Mutational analysis of an antibody Fv against a Streptococcus thoraltensis DUF4649 family protein

The starting design is an antibody Fv modeled with CDR-H2 against the target's helices and CDR-H3 along an adjoining loop, flanked by the light chain. All structures are computed, and computation alone decides whether a mutation strengthens, weakens or maintains binding.

Target: MLIITYLNDVKQEKEISYESYDAYRQAQMACMVGISDHFPVIKVLYKGEEIDYSGNFGNLFYALDKKI

Starting design: VH: EVQLVESGGGLVQPGGSLRLSCAASGYSLYRKHVHWVRQAPGKGLEWVGMIFPYFGFTRFNPNFKDRFTISADTSKNTAYLQMNSLRAEDTAVYYCATKSSSTRTFDYWGQGTLVTVSS VL: DIQMTQSPSSLSASVGDRVTITCKSSQSLYSKDVEVNFLAWYQQKPGKAPKLLIYWASRLQSGVPSRFSGSGSGTDFTLTISSLQPEDFATYYCQQGVTLPLTFGQGTKVEIK

A model of the two together, with the target as the first chain:
């Protein structure tokens, strides 16, 4: 389970979850995400553990590729 | 300014091969999804396939099974559509485009290149 | 695969007319995860690439005139041009963004009467 908390364009906290890291990768690689790349990421949980990340939604993809 | 320019279209005989190019400027293709969409004369739009150059990841419309491949050369900032075993029904204008992940729409398009398959 | 069906296939209209075009999908385009419908509308003029008009069923793309509007949810969607202008004579396509292969409606040609 990968859970990403981000701020949308009106600065509301929103959450999206993926059943696995592979599901997240497939969505990103196929350009089928639905969330703007520039939205700030607040928190990233992977298998219940917080991942240290600061940045936007788009760059998270490349950061997780290096960590997972 | 983001620009996409297709090239390599022309007249080819049935059974032939052709490679189309999509040269990008104003941004790097490396972290951008490049899609190919075609339009037969007087017909609608058909998604051909895509590449994500960062991982070399590709997907294709099953209608083109094993006849088309997509590649990229990031040093030239160019994506390619290799078309083999061409048929008359492949006659179309071929567009390359970028897709927005957030809206899942094609936001930048090239002007297209015409491929005519005829004997 | 998600099939997209547009109606009508063509229509004739005069400048100033209100024009509506419908698009029906074989499956729901609503995403609970992001709370939008992944339905887009494009305009295409002869010899030109398509131009994005509307995304998420109802949001106008930057630079698109406000006479264009989109509505609908789930499987039924509508593009409306409130007062047709001379530059609006074109072919219009809907597109689903839910699953690969991405699919388009067959197009609606809007012609001058």
């Amino acid at each position: 389970m990968l859970i990403i908390t981000y701020l949308n364009d009106v600065k509301q906290e929103k959450e999206i979850s993926y059943e696995s890291y592979d599901a997240y990768r497939q969505a990103q690689m196929a350009c089928m995400v639905g969330i703007s790349d520039h939205f700030p990421v607040i928190k990233v949980l992977y298998k219940g553990e917080e991942i240290d990340y600061s940045g936007n939604f788009g760059n998270l993809f490349y950061a997780l590729d290096k960590k997972i | 300014e983001v620009q996409l320019v297709e090239s390599g279209g022309g007249l080819v005989q049935p059974g032939g091969s052709l490679r189309l190019s999509c040269a990008a400027s104003g941004y790097s293709l490396y972290r951008k999804h490049v899609h190919w969409v075609r339009q037969a004369p007087g017909k609608g739009l058909e998604w051909v396939g895509m590449i994500f150059p960062y991982f070399g990841f590709t997907r294709f419309n099953p209608n083109f099974k094993d006849r088309f491949t997509i590649s990229a050369d990031t040093s030239k900032n160019t994506a390619y559509l290799q078309m083999n075993s061409l048929r008359a029904e492949d006659t179309a204008v071929y567009y390359c485009a970028t897709k927005s992940s957030s809206t899942r729409t094609f936001d930048y398009w090239g002007q297209g290149t015409l491929v005519t398959v005829s004997s | 695969d998600i099939q997209m069906t547009q109606s009508p296939s063509s229509l004739s209209a005069s400048v100033g007319d209100r024009v509506t075009i419908t698009c029906k999908s074989s499956q729901s385009l609503y995403s609970k995860d992001v709370e939008v419908n992944f339905l887009a509308w494009y305009q295409q003029k002869p010899g030109k690439a398509p131009k994005l008009l509307i995304y998420w069923a109802s949001r106008l793309q930057s630079g698109v005139p406000s006479r264009f509007s989109g509505s609908g949810s789930g499987t039924d969607f509508t593009l409306t041009i409130s007062s047709l202008q001379p530059e609006d004579f074109a072919t219009y396509y809907c597109q689903q963004g839910v699953t690969l292969p991405l699919t388009f409606g067959q197009g609606t040609k809007v012609e001058i009467k």

Numbering is sequential along each chain. Binder residues carry VH or VL, and unprefixed residues belong to the target. CDR-H2 aromatics cover M29, A30, F61 and Y62, VH H33 hydrogen-bonds to the backbone of Q28 and M29, and CDR-H3 follows C31 to S36. This design is the initial baseline.

The first variant is VH R31Y+K99L+R104G. VH R31 in CDR-H1 rests on Y62, while VH K99 and VH R104 in CDR-H3 hydrogen-bond to the backbone from A30 to V33. The modeled combination appears to impair binding. No reliable pose emerges, possibly because both loop-binding donors disappear together.

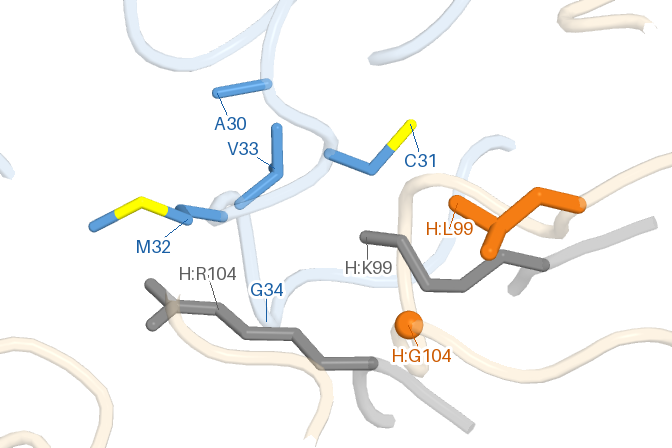
VH R104G and K99L near target A30 to G34, with old side chains gray, new ones orange and target residues blue. Only one of the repeated predictions is pictured each time, with dashes for its possible hydrogen bonds; the text goes by what most predictions agree on, which may be fewer bonds.

VH Y54R+F55S+F57L replaces three CDR-H2 rings that together cover Q26, M29, A30, F61, Y62 and D65. This variant is predicted to bind far less tightly than the baseline. Its placement is uncertain, and stripping aromatic cover from a largely hydrophobic patch is a plausible cause.

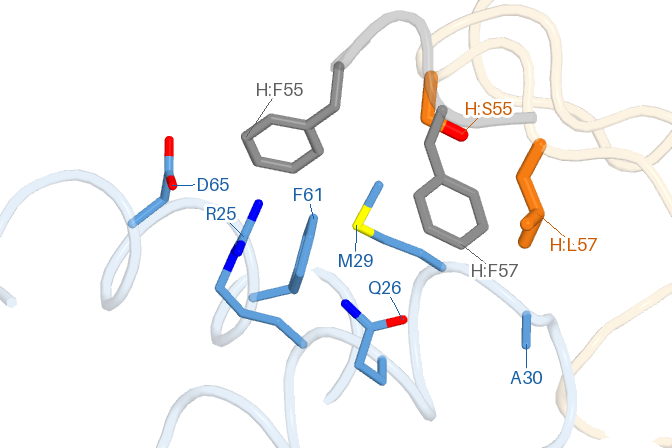
VH F57L and F55S near target M29, A30 and F61.

VH H33V+F55W with VL V98M alters the histidine bonded to Q28 and M29, the ring on M29, F61 and D65, and a CDR-L3 valine grazing M32. Predicted binding is much worse. The complex is poorly defined; valine cannot supply the histidine's hydrogen bonds, and tryptophan may crowd the helices.

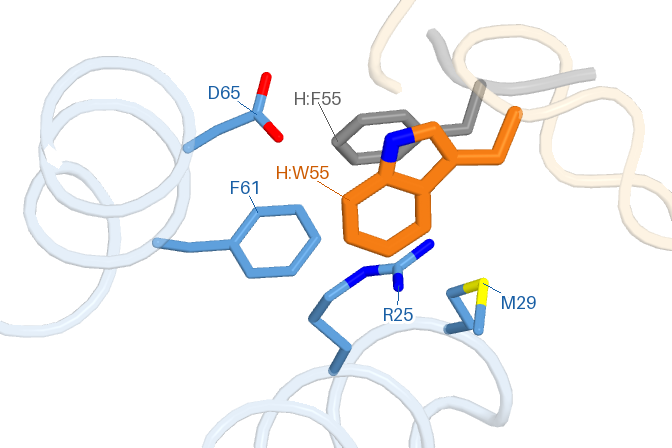
VH F55W near target M29, F61 and D65.

VH F55R+K99M+S101R changes that same ring, the lysine bonded to A30 and C31, and a CDR-H3 serine contacting C31, V33 and G34. Following these mutations, the Fv is predicted to bind far more strongly, and the variant becomes the baseline. VH R55 forms a salt bridge with D65, despite the nearby positive R25, and VH Y54 also hydrogen-bonds to D65. VH R101 pairs with D37 and hydrogen-bonds to Q28, while VH M99 packs against C31. Engaging both aspartates probably outweighs the lost backbone bonds, although no mutation is isolated.

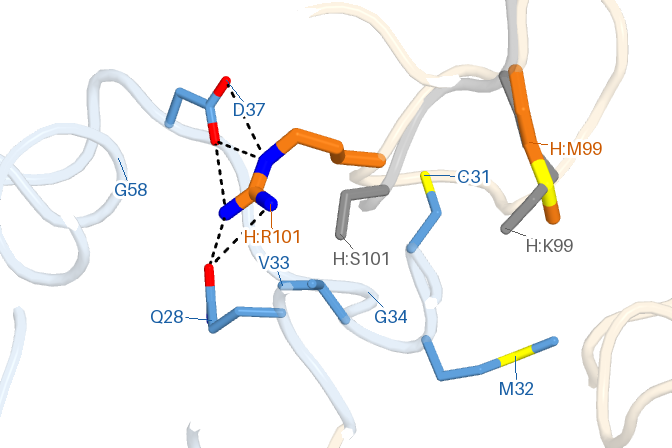
VH S101R and K99M near target Q28, C31 and D37.

VH F57Y+T105S with VL S31D modifies the ring on M29 and A30 and two residues without steady target contact. The expected result is weaker binding. VH Y57 keeps the same partners, but VH R59 loses its hydrogen bond to Q26, which may contribute.

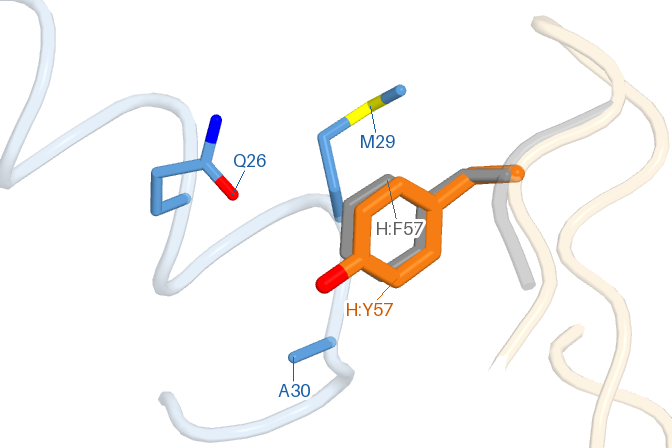
VH F57Y near target Q26, M29 and A30.

VH F57Y+T105S recurs with VL R59S, at a CDR-L2 position lacking steady target contact. According to the model, binding is essentially unaffected, and the baseline stays. Contacts are unchanged, suggesting that VH Y57 is tolerated and that VL S31D may have been the preceding variant's liability.

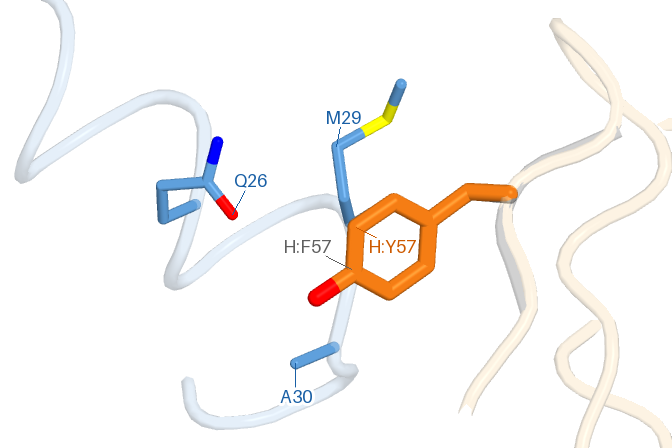
VH F57Y beside target Q26, M29 and A30.

VH Y54H+F57P+S100A replaces the tyrosine on F61, Y62 and D65, the ring on M29 and A30, and a serine brushing C31. The modeled variant appears to impair binding severely. No dependable pose results; histidine offers less surface, and proline may distort CDR-H2.

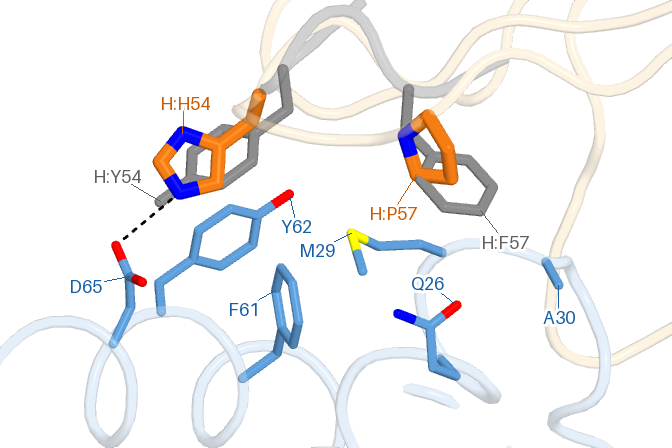
VH Y54H and F57P near target M29, A30, F61, Y62 and D65.

VH F57Y+S102Y with VL R59S combines two earlier mutations with one at a CDR-H3 serine touching only S36. This variant is predicted to bind more tightly, and all three mutations enter the baseline. VH Y102 spreads across G34, I35, S36 and F39. That added packing is the likely source of the gain, since the other two mutations appeared in a neutral variant.

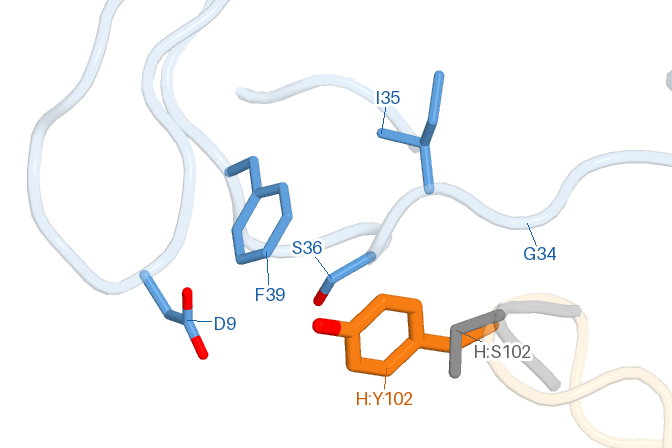
VH S102Y near target G34, I35, S36 and F39.

VH Y54F+Y57I+Y102I changes the tyrosines at D65, at M29 and A30, and at F39. Binding is computed to be far worse. The pose is unreliable, perhaps because phenylalanine cannot hydrogen-bond to D65 and isoleucines lack broad, flat faces.

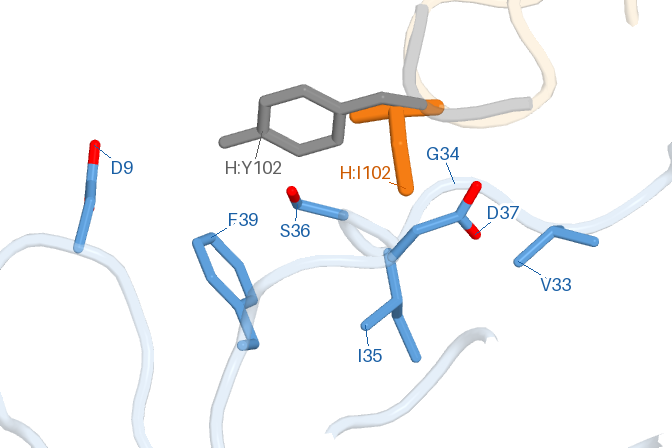
VH Y102I laid onto the baseline pose near target G34, I35, S36 and F39.

VH F52G+Y102S+R104M removes the CDR-H2 ring on M29 and F61, the tyrosine spanning G34 to F39, and the arginine contacting M32 and V33. The Fv is then expected to bind much more weakly. It finds no convincing position, consistent with losing packing on both helices and loop.

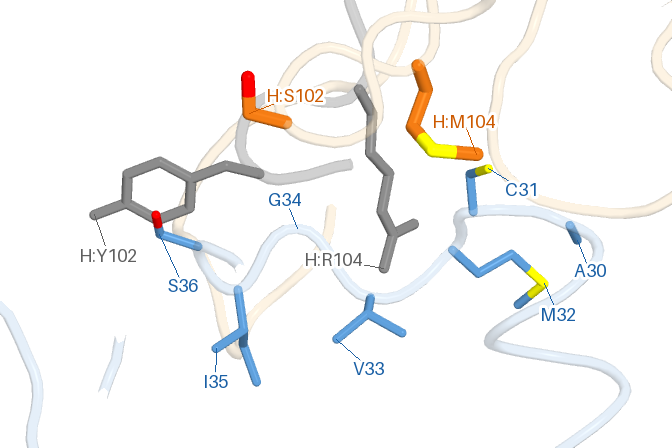
VH R104M and Y102S near target M32 to S36.

VH R31Y+R101L+R104D replaces the arginines at Y62, D37 and V33. The predicted result is far weaker binding. The pose is uncertain, but leucine cannot pair with D37, and aspartate is a poor partner for backbone carbonyls.

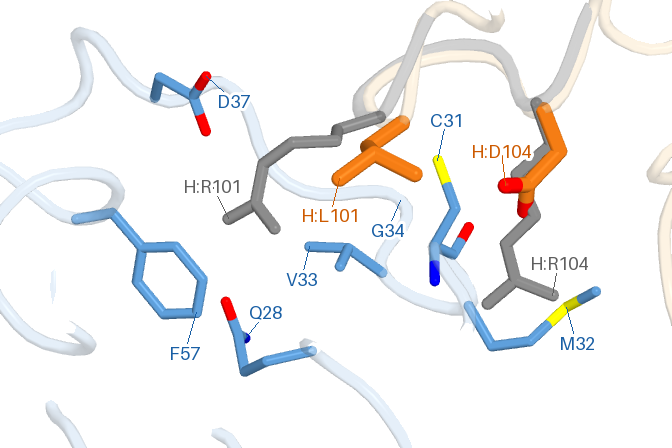
VH R101L and R104D laid onto the baseline pose near target Q28, V33 and D37.

VH R31L with VL V98T+L100I alters the arginine on Y62 and two CDR-L3 residues at M32, the valine only marginally in contact. According to the model, binding decreases. All three keep their partners and VH F52 gains Y62, so the contacts do not explain the decline.

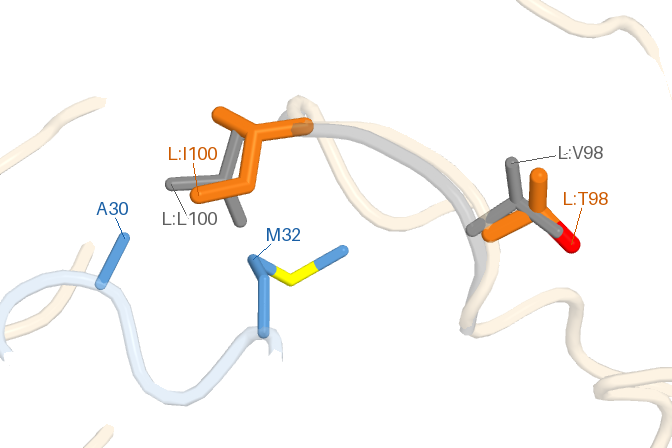
VL L100I and V98T near target A30 and M32.

VH Y54H+Y57M+R59T replaces the tyrosines at D65 and at M29 and A30, plus an arginine now without steady contact. Modeled binding appears greatly impaired. No trustworthy pose is obtained, again suggesting that the helices favor large rings at these tyrosine positions.

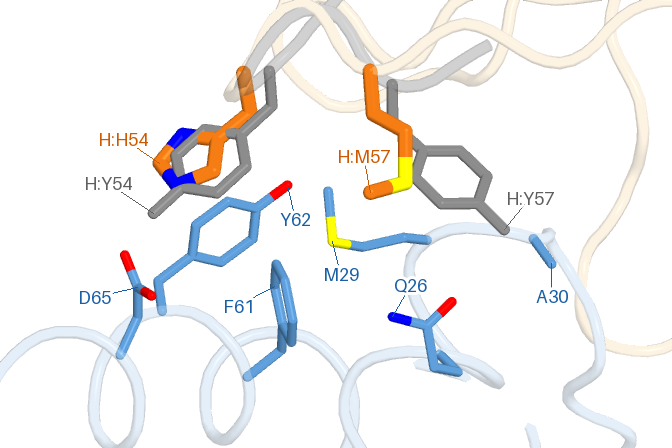
VH Y54H and Y57M near target M29, A30, Y62 and D65.

VH F52Y+R55Y with VL L100P changes the ring on M29 and F61, the arginine paired with D65, and the leucine on M32. This variant is expected to bind much less tightly. VH Y52 gains a hydrogen bond to Y62, but VH Y55 offers D65 only a neutral hydrogen bond, and VH M50 leaves A30. The lost salt bridge may matter, as may proline's constraint on CDR-L3.

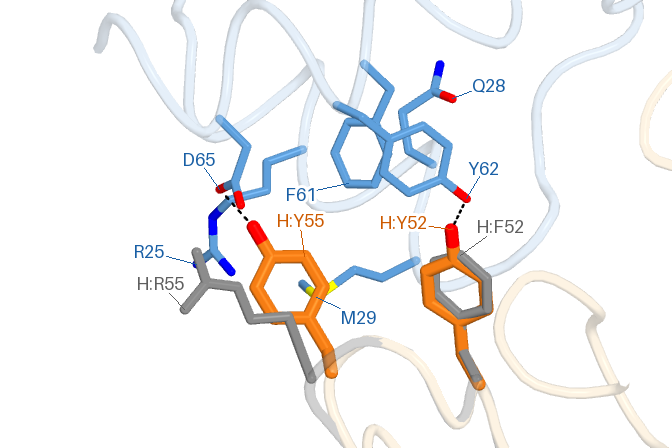
VH R55Y and F52Y near target R25, M29, Y62 and D65.

VH R101L+Y102F with VL L102A alters the arginine bonded to Q28 and D37, the tyrosine on the loop, and a leucine skimming M32. Predicted binding is far worse. VH L101 keeps its backbone bond to G34 but loses Q28 and D37, and VH F102 no longer covers G34. VH H33 also loses its bond to C31, and VH M50 leaves A30. The missing polar contacts are a likely cause.

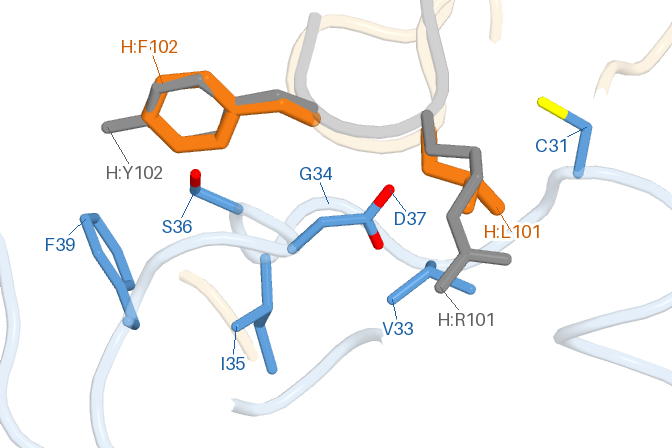
VH R101L and Y102F near target G34, D37 and F39.

VH F52W+Y102T with VL G97Y changes the ring on M29 and F61, the tyrosine reaching F39, and a CDR-L3 glycine grazing M32. Following these mutations, computed binding is much weaker. VH W52 adds Y62, but VH T102 makes only a backbone hydrogen bond to S36. Lost loop packing, and lost contacts from VH H33, M50 and Y54, probably outweigh the new backbone bonds elsewhere in CDR-H3.

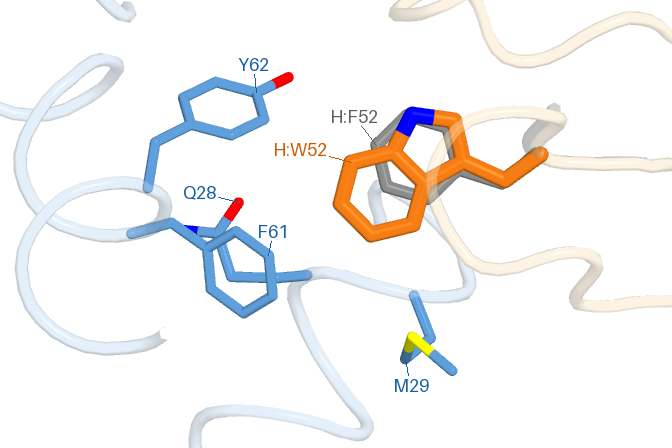
VH F52W near target M29, F61 and Y62.

The best design overall carries VH F55R+F57Y+K99M+S101R+S102Y with VL R59S. It is predicted to bind far better than the starting design, with moderate confidence in the modeled interface.

Final design: VH: EVQLVESGGGLVQPGGSLRLSCAASGYSLYRKHVHWVRQAPGKGLEWVGMIFPYRGYTRFNPNFKDRFTISADTSKNTAYLQMNSLRAEDTAVYYCATMSRYTRTFDYWGQGTLVTVSS VL: DIQMTQSPSSLSASVGDRVTITCKSSQSLYSKDVEVNFLAWYQQKPGKAPKLLIYWASSLQSGVPSRFSGSGSGTDFTLTISSLQPEDFATYYCQQGVTLPLTFGQGTKVEIK

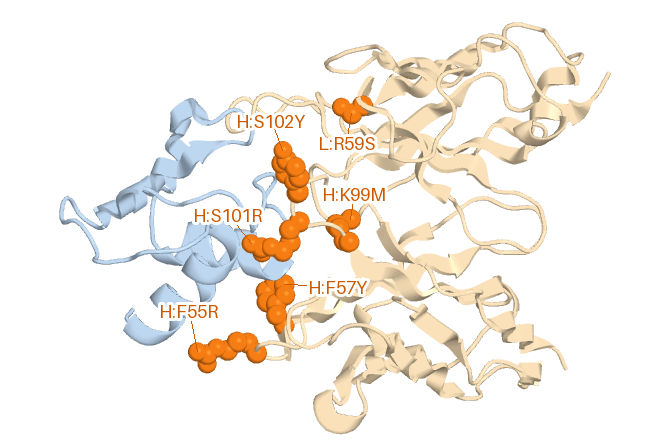
The whole final complex, with the target pale blue, the binder pale orange and mutated side chains as orange spheres.

For this target, the predictions favor an aromatic surface with two well-placed positive charges. On the helices, that means phenylalanine at VH 52, tyrosine at VH 54 and either ring at VH 57, covering M29, A30, F61 and Y62. Arginines at VH 55 and VH 101 meet D65 and D37. The target loop suits methionine at VH 99 against C31, a broad tyrosine at VH 102 reaching F39, and backbone hydrogen bonds from VH H33 and VH R104. The light chain adds hydrophobic support at M32, G34 and I35.

The predictions disfavor stripping the aromatic rings, removing either salt bridge, or placing proline in contacting loops. Because every variant combines mutations, these preferences are inferences, best supported as a set.